# Mutating a minibinder against aspartate 1-decarboxylase

The target was bacterial aspartate 1-decarboxylase.

Target sequence: MQIRVCTAKIHRATVTKADLNYIGSITIDQAILDASGILPFQMVQITNLSNGTLWQTYVLAGEKHRGEMCLNGPPARHFQPGDKIIVLAEAAVDPAELGDLNPIVVFVDEKNRITEVKKHRAIPLGATNEHGGA

Starting binder sequence: SMFDRALAMLQNAKGIPHEDFVLQTKYLVDVIESPEDAIKLLNYIAALEKAMRAAGEDALLEKYKGDIEQYKKDAMKKYEKYKAQ

A model of the two together, with the target as the first chain:
């Protein structure tokens, strides 16, 4: 039996663009993806700290070191340039592997430049376990 | 591998437009680290072109024709680079 666990988090990134005329995705600077281990087309959960919106979509890689954090498609009504977000990646894992899981947190500045990368011991909670009240 | 996952997504995912797979090809070129990676990327590009043709997406193929050709060239350059090491 597998459980869903957090594998990576991007903490307080700044939205740079919201584009209504596209099918839903989030474009994230490749440097942030490389540091977090998040892959293109991976499903992520997005919390908008500015207005409380919770969204789920897949990731596209943006040009490295450009600071891109773009919400594409339907969620653009709930995201605007300047909004602060948390991006959470999950994976399904065997509980026996939890001891080997070291979730990664990437911290960024207001221009989405990486300021710190922290690795943690296993975080057993997925985003849904904490309910979306953050 | 990342290349195997990208090909599987292209072949099996629904609701992701082929344009997104074209746009992510640049990322896949950047992460080539072996001759085998380069070969896998060339196979992915061929599968993507075939999928776009099968879907009748000639305008999309024409829009990205130059980019796709450049990605193939870049993959071959990395193939030669890593094969020589």
């Amino acid at each position: 039996m597998q459980i869903r666990v957090c594998t990576a988090k991007i903490h307080r990134a700044t939205v740079t663009k919201a584009d209504l005329n596209y099918i839903g995705s989030i474009t994230i600077d490749q440097a942030i993806l490389d540091a977090s281990g998040i892959l293109p087309f991976q499903m992520v959960q997005i919390t908008n700290l500015s207005n409380g919106t919770l969204w789920q979509t897949y990731v596209l890689a943006g040009e490295k070191h450009r600071g891109e954090m773009c919400l594409n498609g339907p969620p653009a009504r709930h995201f605007q340039p300047g909004d602060k977000i948390i991006v959470l990646a999950e994976a399904a894992v065997d509980p026996a592997e939890l001891g080997d899981l070291n979730p990664i947190v990437v911290f960024v500045d207001e221009k989405n430049r990486i300021t710190e990368v922290k690795k943690h011991r296993a975080i057993p909670l997925g985003a849904t376990n904490e309910h979306g009240g953050a | 591998s990342m290349f195997d996952r990208a090909l599987a997504m292209l072949q099996n995912a629904k609701g992701i437009p082929h344009e997104d797979f074209v746009l992510q090809t640049k990322y896949l070129v950047d992460v080539i680290e072996s001759p085998e990676d380069a070969i896998k990327l060339l196979n992915y590009i061929a599968a993507l072109e075939k999928a776009m043709r099968a879907a009748g997406e000639d305008a999309l193929l024409e829009k990205y024709k130059g980019d796709i050709e450049q990605y193939k060239k870049d993959a071959m350059k990395k193939y030669e680079k890593y094969k020589a090491q």

All structures and outcomes here were computed predictions, with no binding measurements behind them.

Candidate 1. Asp20Ser/Tyr27Leu changed the binder's second helix. Asp20 had hydrogen-bonded to target Tyr58 and rested against target Leu60, while the ring of Tyr27 had covered target Gln30, Pro40 and Ala61. By the score, this candidate was inferior to the starting design and was dropped. It could not be placed on the target with confidence. Serine may have been too short for the hydrogen bond, or leucine a poor substitute for a flat ring.

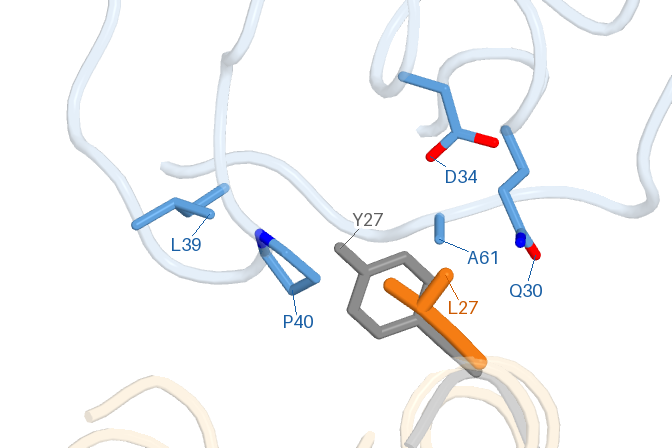
Tyr27Leu near target Gln30, Pro40 and Ala61, with the old side chain in gray, the new one in orange and target residues in blue. These views use one predicted model apiece and draw its polar contacts as dashes; the description keeps to bonds found in a majority of the models.

Candidate 2. Phe21Asn/Tyr27Ser exchanged two aromatic residues of the second helix for small polar ones. Phe21 had leaned on target Phe41, and Tyr27 on target Gln30, Pro40 and Ala61. The pair scored as far inferior to the starting design, and no reliable binding arrangement emerged. Removing both rings probably took away much of the nonpolar surface available for burial, though the share of each was unknown.

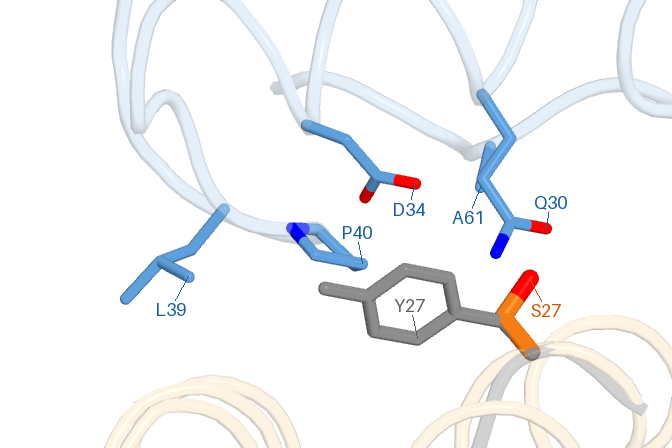
Tyr27Ser near target Gln30, Pro40 and Ala61, with the variant overlaid on the earlier design's pose.

Candidate 3. In Leu23His/Tyr27Glu, also on the second helix, the original leucine had only grazed target Tyr22, whereas the tyrosine had lain against target Gln30, Pro40 and Ala61. The result was far inferior to the start by the score, and its placement was uncertain. Glutamate may have been unwelcome near target Asp34. Every candidate lacking binder Tyr27 had lost ground, suggesting that the ring mattered, but each also carried another mutation.

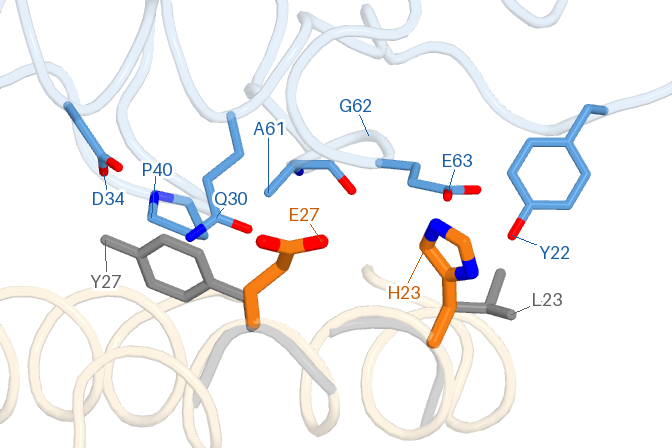
Leu23His/Tyr27Glu laid onto the earlier design's pose, with target Tyr22, Gln30, Asp34, Pro40 and Ala61.

Candidate 4. Val31Thr replaced a methyl group with a hydroxyl late in the second helix, where the valine had made no lasting contact with the target. The score rated it inferior to the starting design, and the modelled complex was unreliable. Contacts did not explain the loss; the added polarity may have disturbed the binder's own packing.

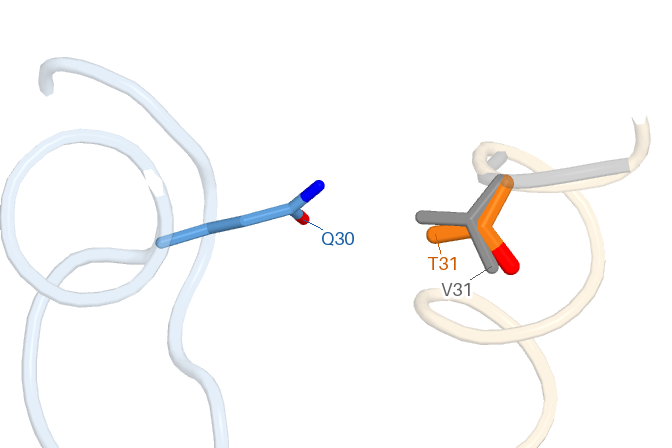
Val31Thr and target Gln30, with the variant superimposed on the earlier design's pose.

Candidate 5. Leu23Trp put a large aromatic side chain at the second-helix position that had brushed target Tyr22. It proved inferior by the score, so the starting sequence remained the best design so far. No dependable picture of its contacts was obtained. Tryptophan, like histidine earlier, may have fitted this position less comfortably than leucine.

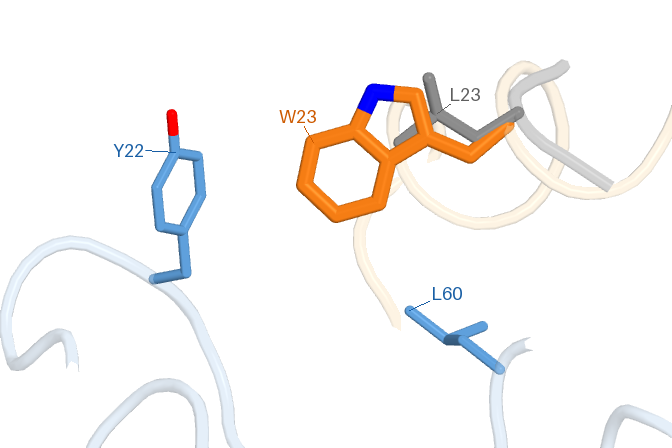
Leu23Trp beside target Tyr22 and Leu60.

Candidate 6. Leu10Phe/Ile32Val altered the first helix and the loop after the second helix, respectively. Neither original residue had touched the target consistently. This candidate was far superior by the score and became the best design so far, with both mutations carried forward. Phe10 now packed against target Pro40 and Phe41, while Val32 made no steady contact. Binder Met9 also gained contacts with target Leu39 and Gln42, and binder Ala13 with target Phe41. Aromatic rings pack well against proline and against each other, so Phe10 plausibly helped seat the first helix, although this pair alone could not assign the credit.

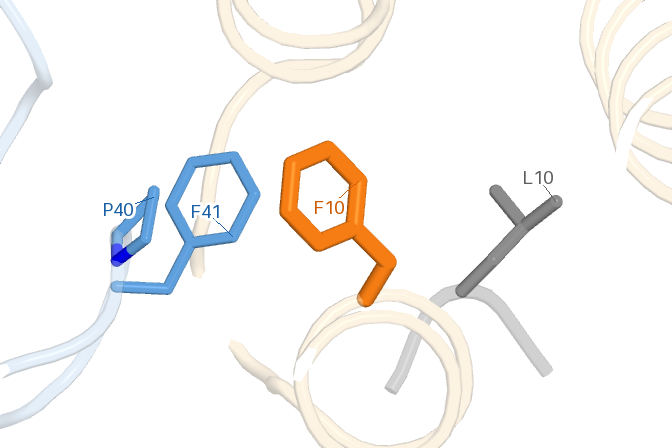
Leu10Phe with target Pro40 and Phe41, the old binder laid onto the new pose.

Candidate 7. Ala6Leu/Asp30Val made two sites more hydrophobic. Ala6, in the first helix, had scarcely reached target Leu39. Asp30, in the second, had hydrogen-bonded to target Gln30 while sitting near the like charge of target Asp34. The score placed this candidate as far inferior to candidate 6. Leu6 met target Pro40, but binder Phe10 lost its contact with that proline, and Val30 held no steady contact. Leucine may have crowded out the ring, and the lost hydrogen bond may have outweighed any relief from charge repulsion.

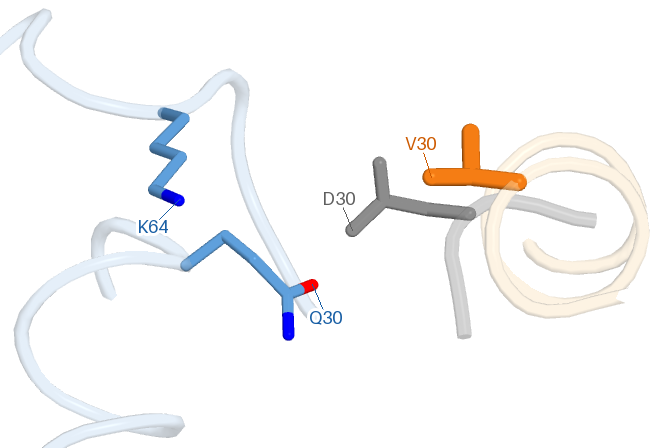
Asp30Val with target Gln30 and Lys64.

Candidate 8. Phe10Leu restored the original leucine in place of the ring that had rested on target Pro40 and Phe41, while retaining binder Val32. The reversion was far inferior to the best design so far by the score. Leu10 did not engage the target steadily, and the contacts recently gained by binder Met9 and Ala13 vanished too. This separated the mutations of candidate 6 and pointed to Phe10 as the source of that gain, apparently in part through positioning its neighbours.

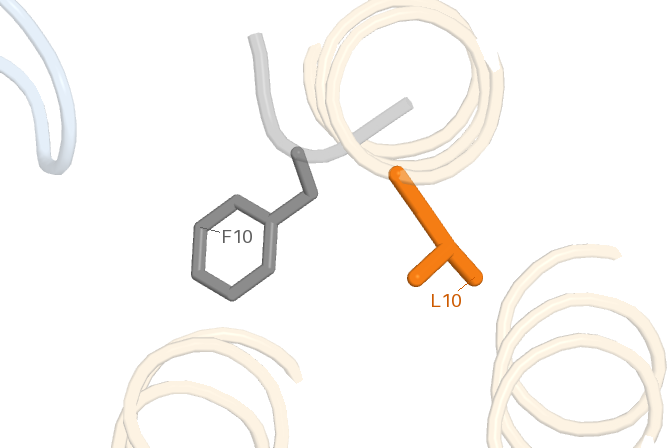
Phe10Leu, with the old binder laid onto the new pose and no target residue near enough to draw.

Candidate 9. Ile16Val trimmed a single carbon from a residue in the loop between the first two helices, where it had nestled against target Phe41 and Tyr58. The candidate came out far inferior to candidate 6 by the score, without a trustworthy bound structure. Isoleucine's extra reach was probably needed to fill the space beside those rings. A chemically conservative mutation can be costly where the fit is close.

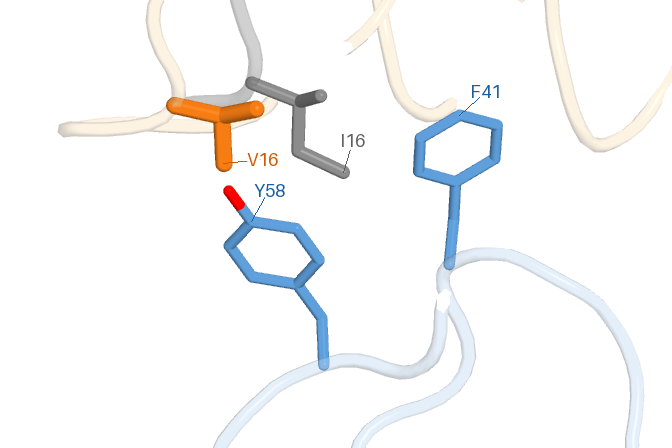
Ile16Val beside target Phe41 and Tyr58.

Candidate 10. Met9Asp/Asp30Met added a negative charge to the first helix and removed one from the second. Met9 had stretched across target Leu39, Phe41 and Gln42, and Asp30 had hydrogen-bonded to target Gln30 near target Asp34. By the score, the exchange was far inferior to the best design so far, and its position on the target was unresolved. Burying a short carboxylate against leucine and phenylalanine would probably be costly, although losing Asp30 may also have contributed.

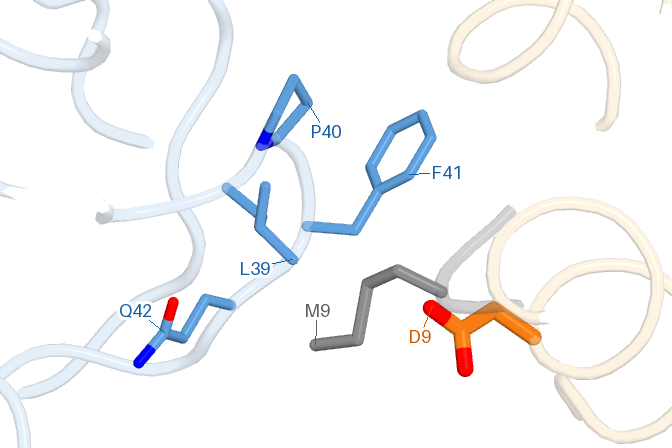
Met9Asp overlaid on the earlier design's pose, with target Leu39, Pro40, Phe41 and Gln42.

Candidate 11. Ala13Val/Gln24Tyr enlarged two interface residues. Ala13, in a loop, had touched target Phe41. Gln24, in the second helix, had fitted against target Phe41, Leu60 and Ala61 and hydrogen-bonded to the backbone of that alanine. This pair scored as far inferior to candidate 6 and yielded no convincing complex. Either larger side chain could have crowded target Phe41, and tyrosine was unlikely to reproduce glutamine's hydrogen bond.

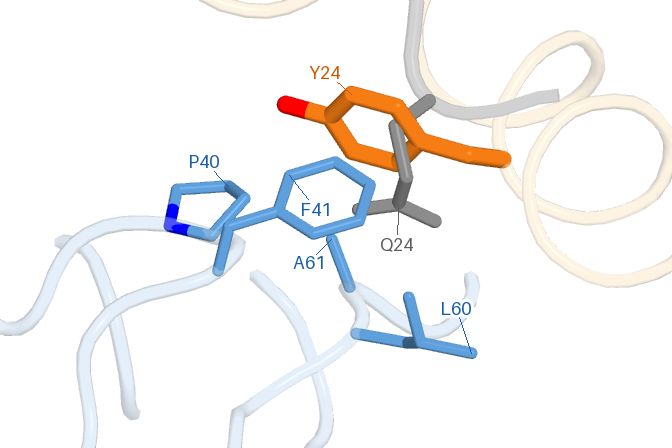
Gln24Tyr among target Pro40, Phe41, Leu60 and Ala61.

Candidate 12. Met2Phe introduced a ring at the start of the first helix, where methionine had made only glancing contact with target Leu39. It was about level with the best design so far by the score and was not kept. Phe2 did settle against target Leu39, but this contact, probably at the rim of the interface, seemed to add little.

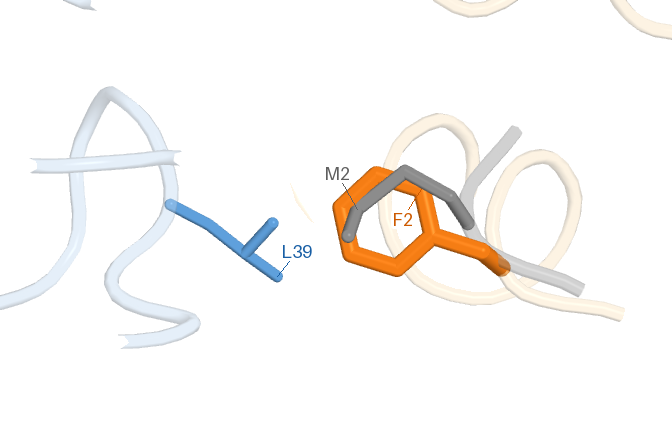
Met2Phe next to target Leu39.

Candidate 13. Phe10Met substituted a flexible nonpolar chain for the first-helix ring that had contacted target Pro40 and Phe41. The score judged it far inferior to candidate 6, and the binder found no well-defined placement. With both leucine and methionine falling short, hydrophobicity alone appeared insufficient here; the broad, rigid face of phenylalanine was the likely advantage.

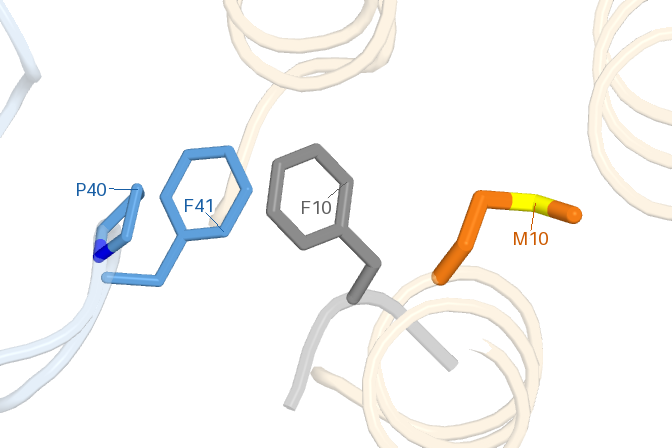
Phe10Met with target Pro40 and Phe41, the variant superimposed on the earlier design's pose.

Candidate 14. Gln24Leu removed the amide that had hydrogen-bonded to the backbone of target Ala61, on a side chain also touching target Phe41 and Leu60. This single mutation was far inferior by the score to the best design so far. Its contacts could not be assigned reliably. Although leucine matched the nonpolar neighbours, its side chain could form no hydrogen bond, which probably left a target backbone group without a partner.

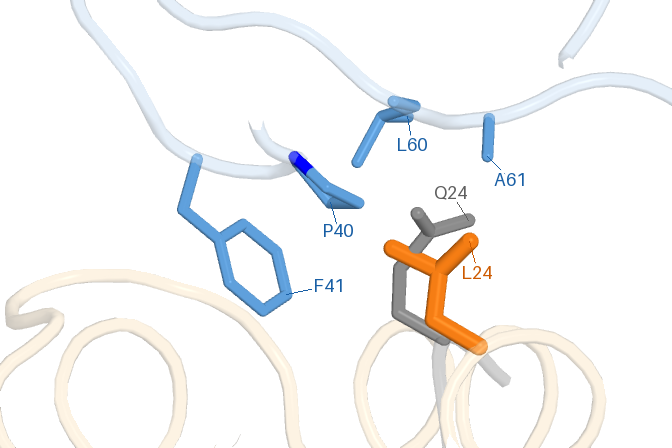
Gln24Leu with target Pro40, Phe41, Leu60 and Ala61.

Candidate 15. Arg5His/Gln24Tyr changed a first-helix arginine that had lightly touched target Gly37 and Leu39, together with the glutamine that had met target Phe41, Leu60 and Ala61. Against candidate 6, the combination was far inferior by the score, and its binding geometry remained uncertain. It shared Gln24Tyr with candidate 11, which cast suspicion on the tyrosine without isolating it.

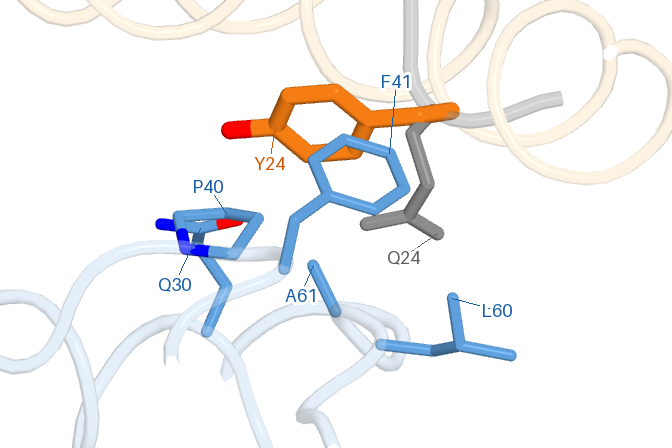
Gln24Tyr with target Gln30, Pro40, Phe41, Leu60 and Ala61.

Candidate 16. Gln24Tyr was next made alone, replacing the glutamine that had lain against target Phe41 and Leu60 and bonded to the backbone of target Ala61. It scored as far inferior to the best design so far, with no credible placement. This mutation was therefore enough to cause a large loss, leaving the effects of Ala13Val and Arg5His unknown. Taken with the leucine result, it suggested that the site favored glutamine's particular combination of size and hydrogen-bond geometry.

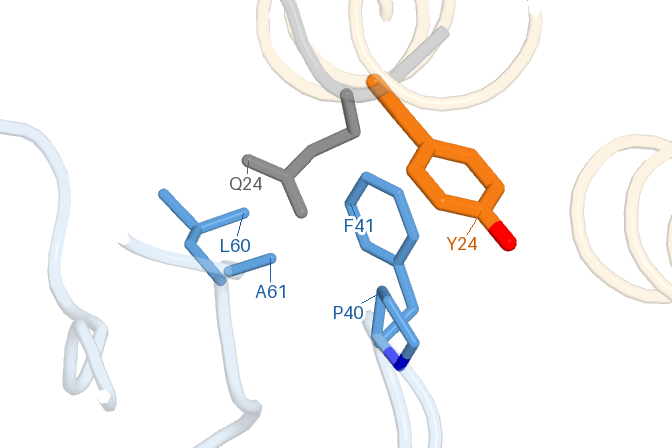
Gln24Tyr beside target Pro40, Phe41, Leu60 and Ala61.

Candidate 17. Ala51Arg placed a long, positively charged side chain in the third helix, where alanine had had no regular contact with the target. By the score it was superior to candidate 6, and it was carried forward as the best design so far. Arg51 made no steady contact either, so its own contacts did not explain the gain. An indirect effect on the binder's fold or overall charge was possible.

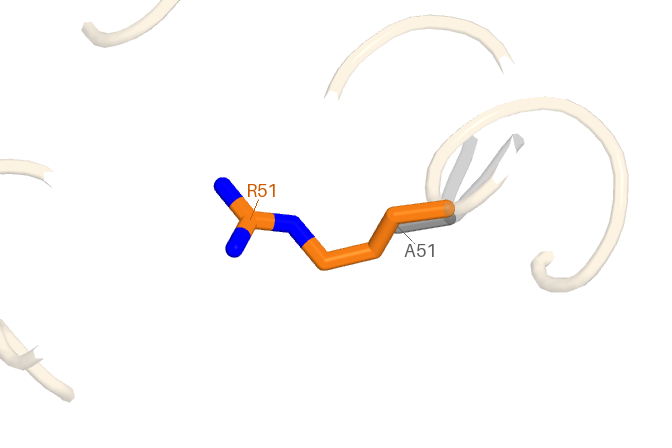
Ala51Arg, with no target residue close enough to be drawn.

Candidate 18. Val31Gln put a longer, polar side chain at a second-helix position that had lacked any persistent target contact. The score was essentially unchanged from candidate 17, and the mutation was not adopted. Gln31 just reached target Gln30 and Asp34, while binder Asp30 lost a salt bridge with target Lys64 that had been present in candidate 17. These changes may have offset each other, or both may have mattered little.

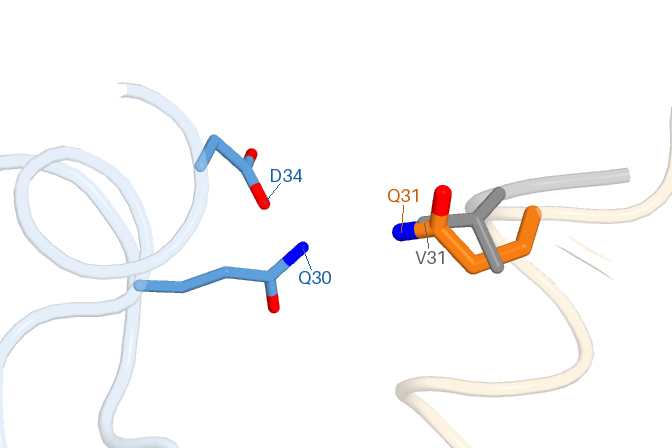
Val31Gln near target Gln30 and Asp34.

The best design overall was candidate 17, which carried Leu10Phe/Ile32Val/Ala51Arg. It was far superior to the starting design by the score, and its interface was predicted with confidence.

Final binder sequence: SMFDRALAMFQNAKGIPHEDFVLQTKYLVDVVESPEDAIKLLNYIAALEKRMRAAGEDALLEKYKGDIEQYKKDAMKKYEKYKAQ

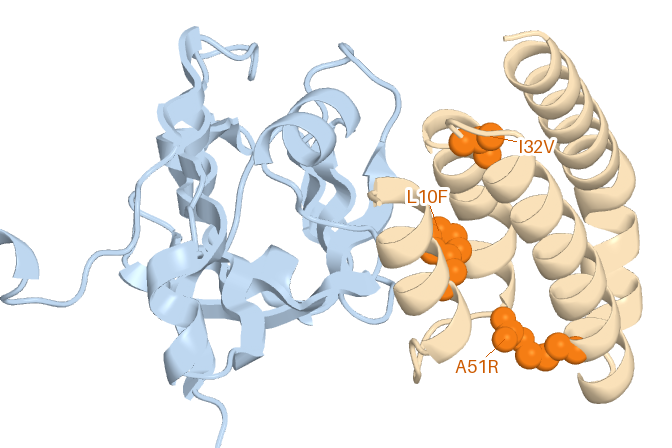
The whole final complex, with the target in pale blue, the binder in pale orange and the side chains that differ from the start as orange spheres.

The predictions favored a binder that closely covered the nonpolar patch around target Pro40 and Phe41. The clearest preferences were an aromatic ring at binder position 10, the full reach of isoleucine at position 16 against target Phe41 and Tyr58, and glutamine at position 24, hydrogen-bonded to the backbone of target Ala61. Nonpolar Met9, Ala13 and Phe21 of the binder completed the packing around target Phe41. Beyond them, binder Tyr27 covered target Gln30, Pro40 and Ala61, binder Asp20 hydrogen-bonded to target Tyr58, and binder Asp30 engaged target Gln30 and Lys64. These supporting residues were changed only in pairs, so their individual importance was less certain. Arginine at binder position 51 was also favored, for no evident structural reason.

The mutations to avoid, according to the predictions, were replacing binder Phe10 with a nonaromatic chain, shortening Ile16, or trading the amide of Gln24 for leucine or tyrosine. Pairs that put small polar or charged residues in place of the binder's nonpolar contacts also fared poorly, as did Leu23Trp and Val31Thr alone. Added bulk was rewarded at binder position 10, where it reached the central patch, but brought no predicted benefit at positions 2 or 23.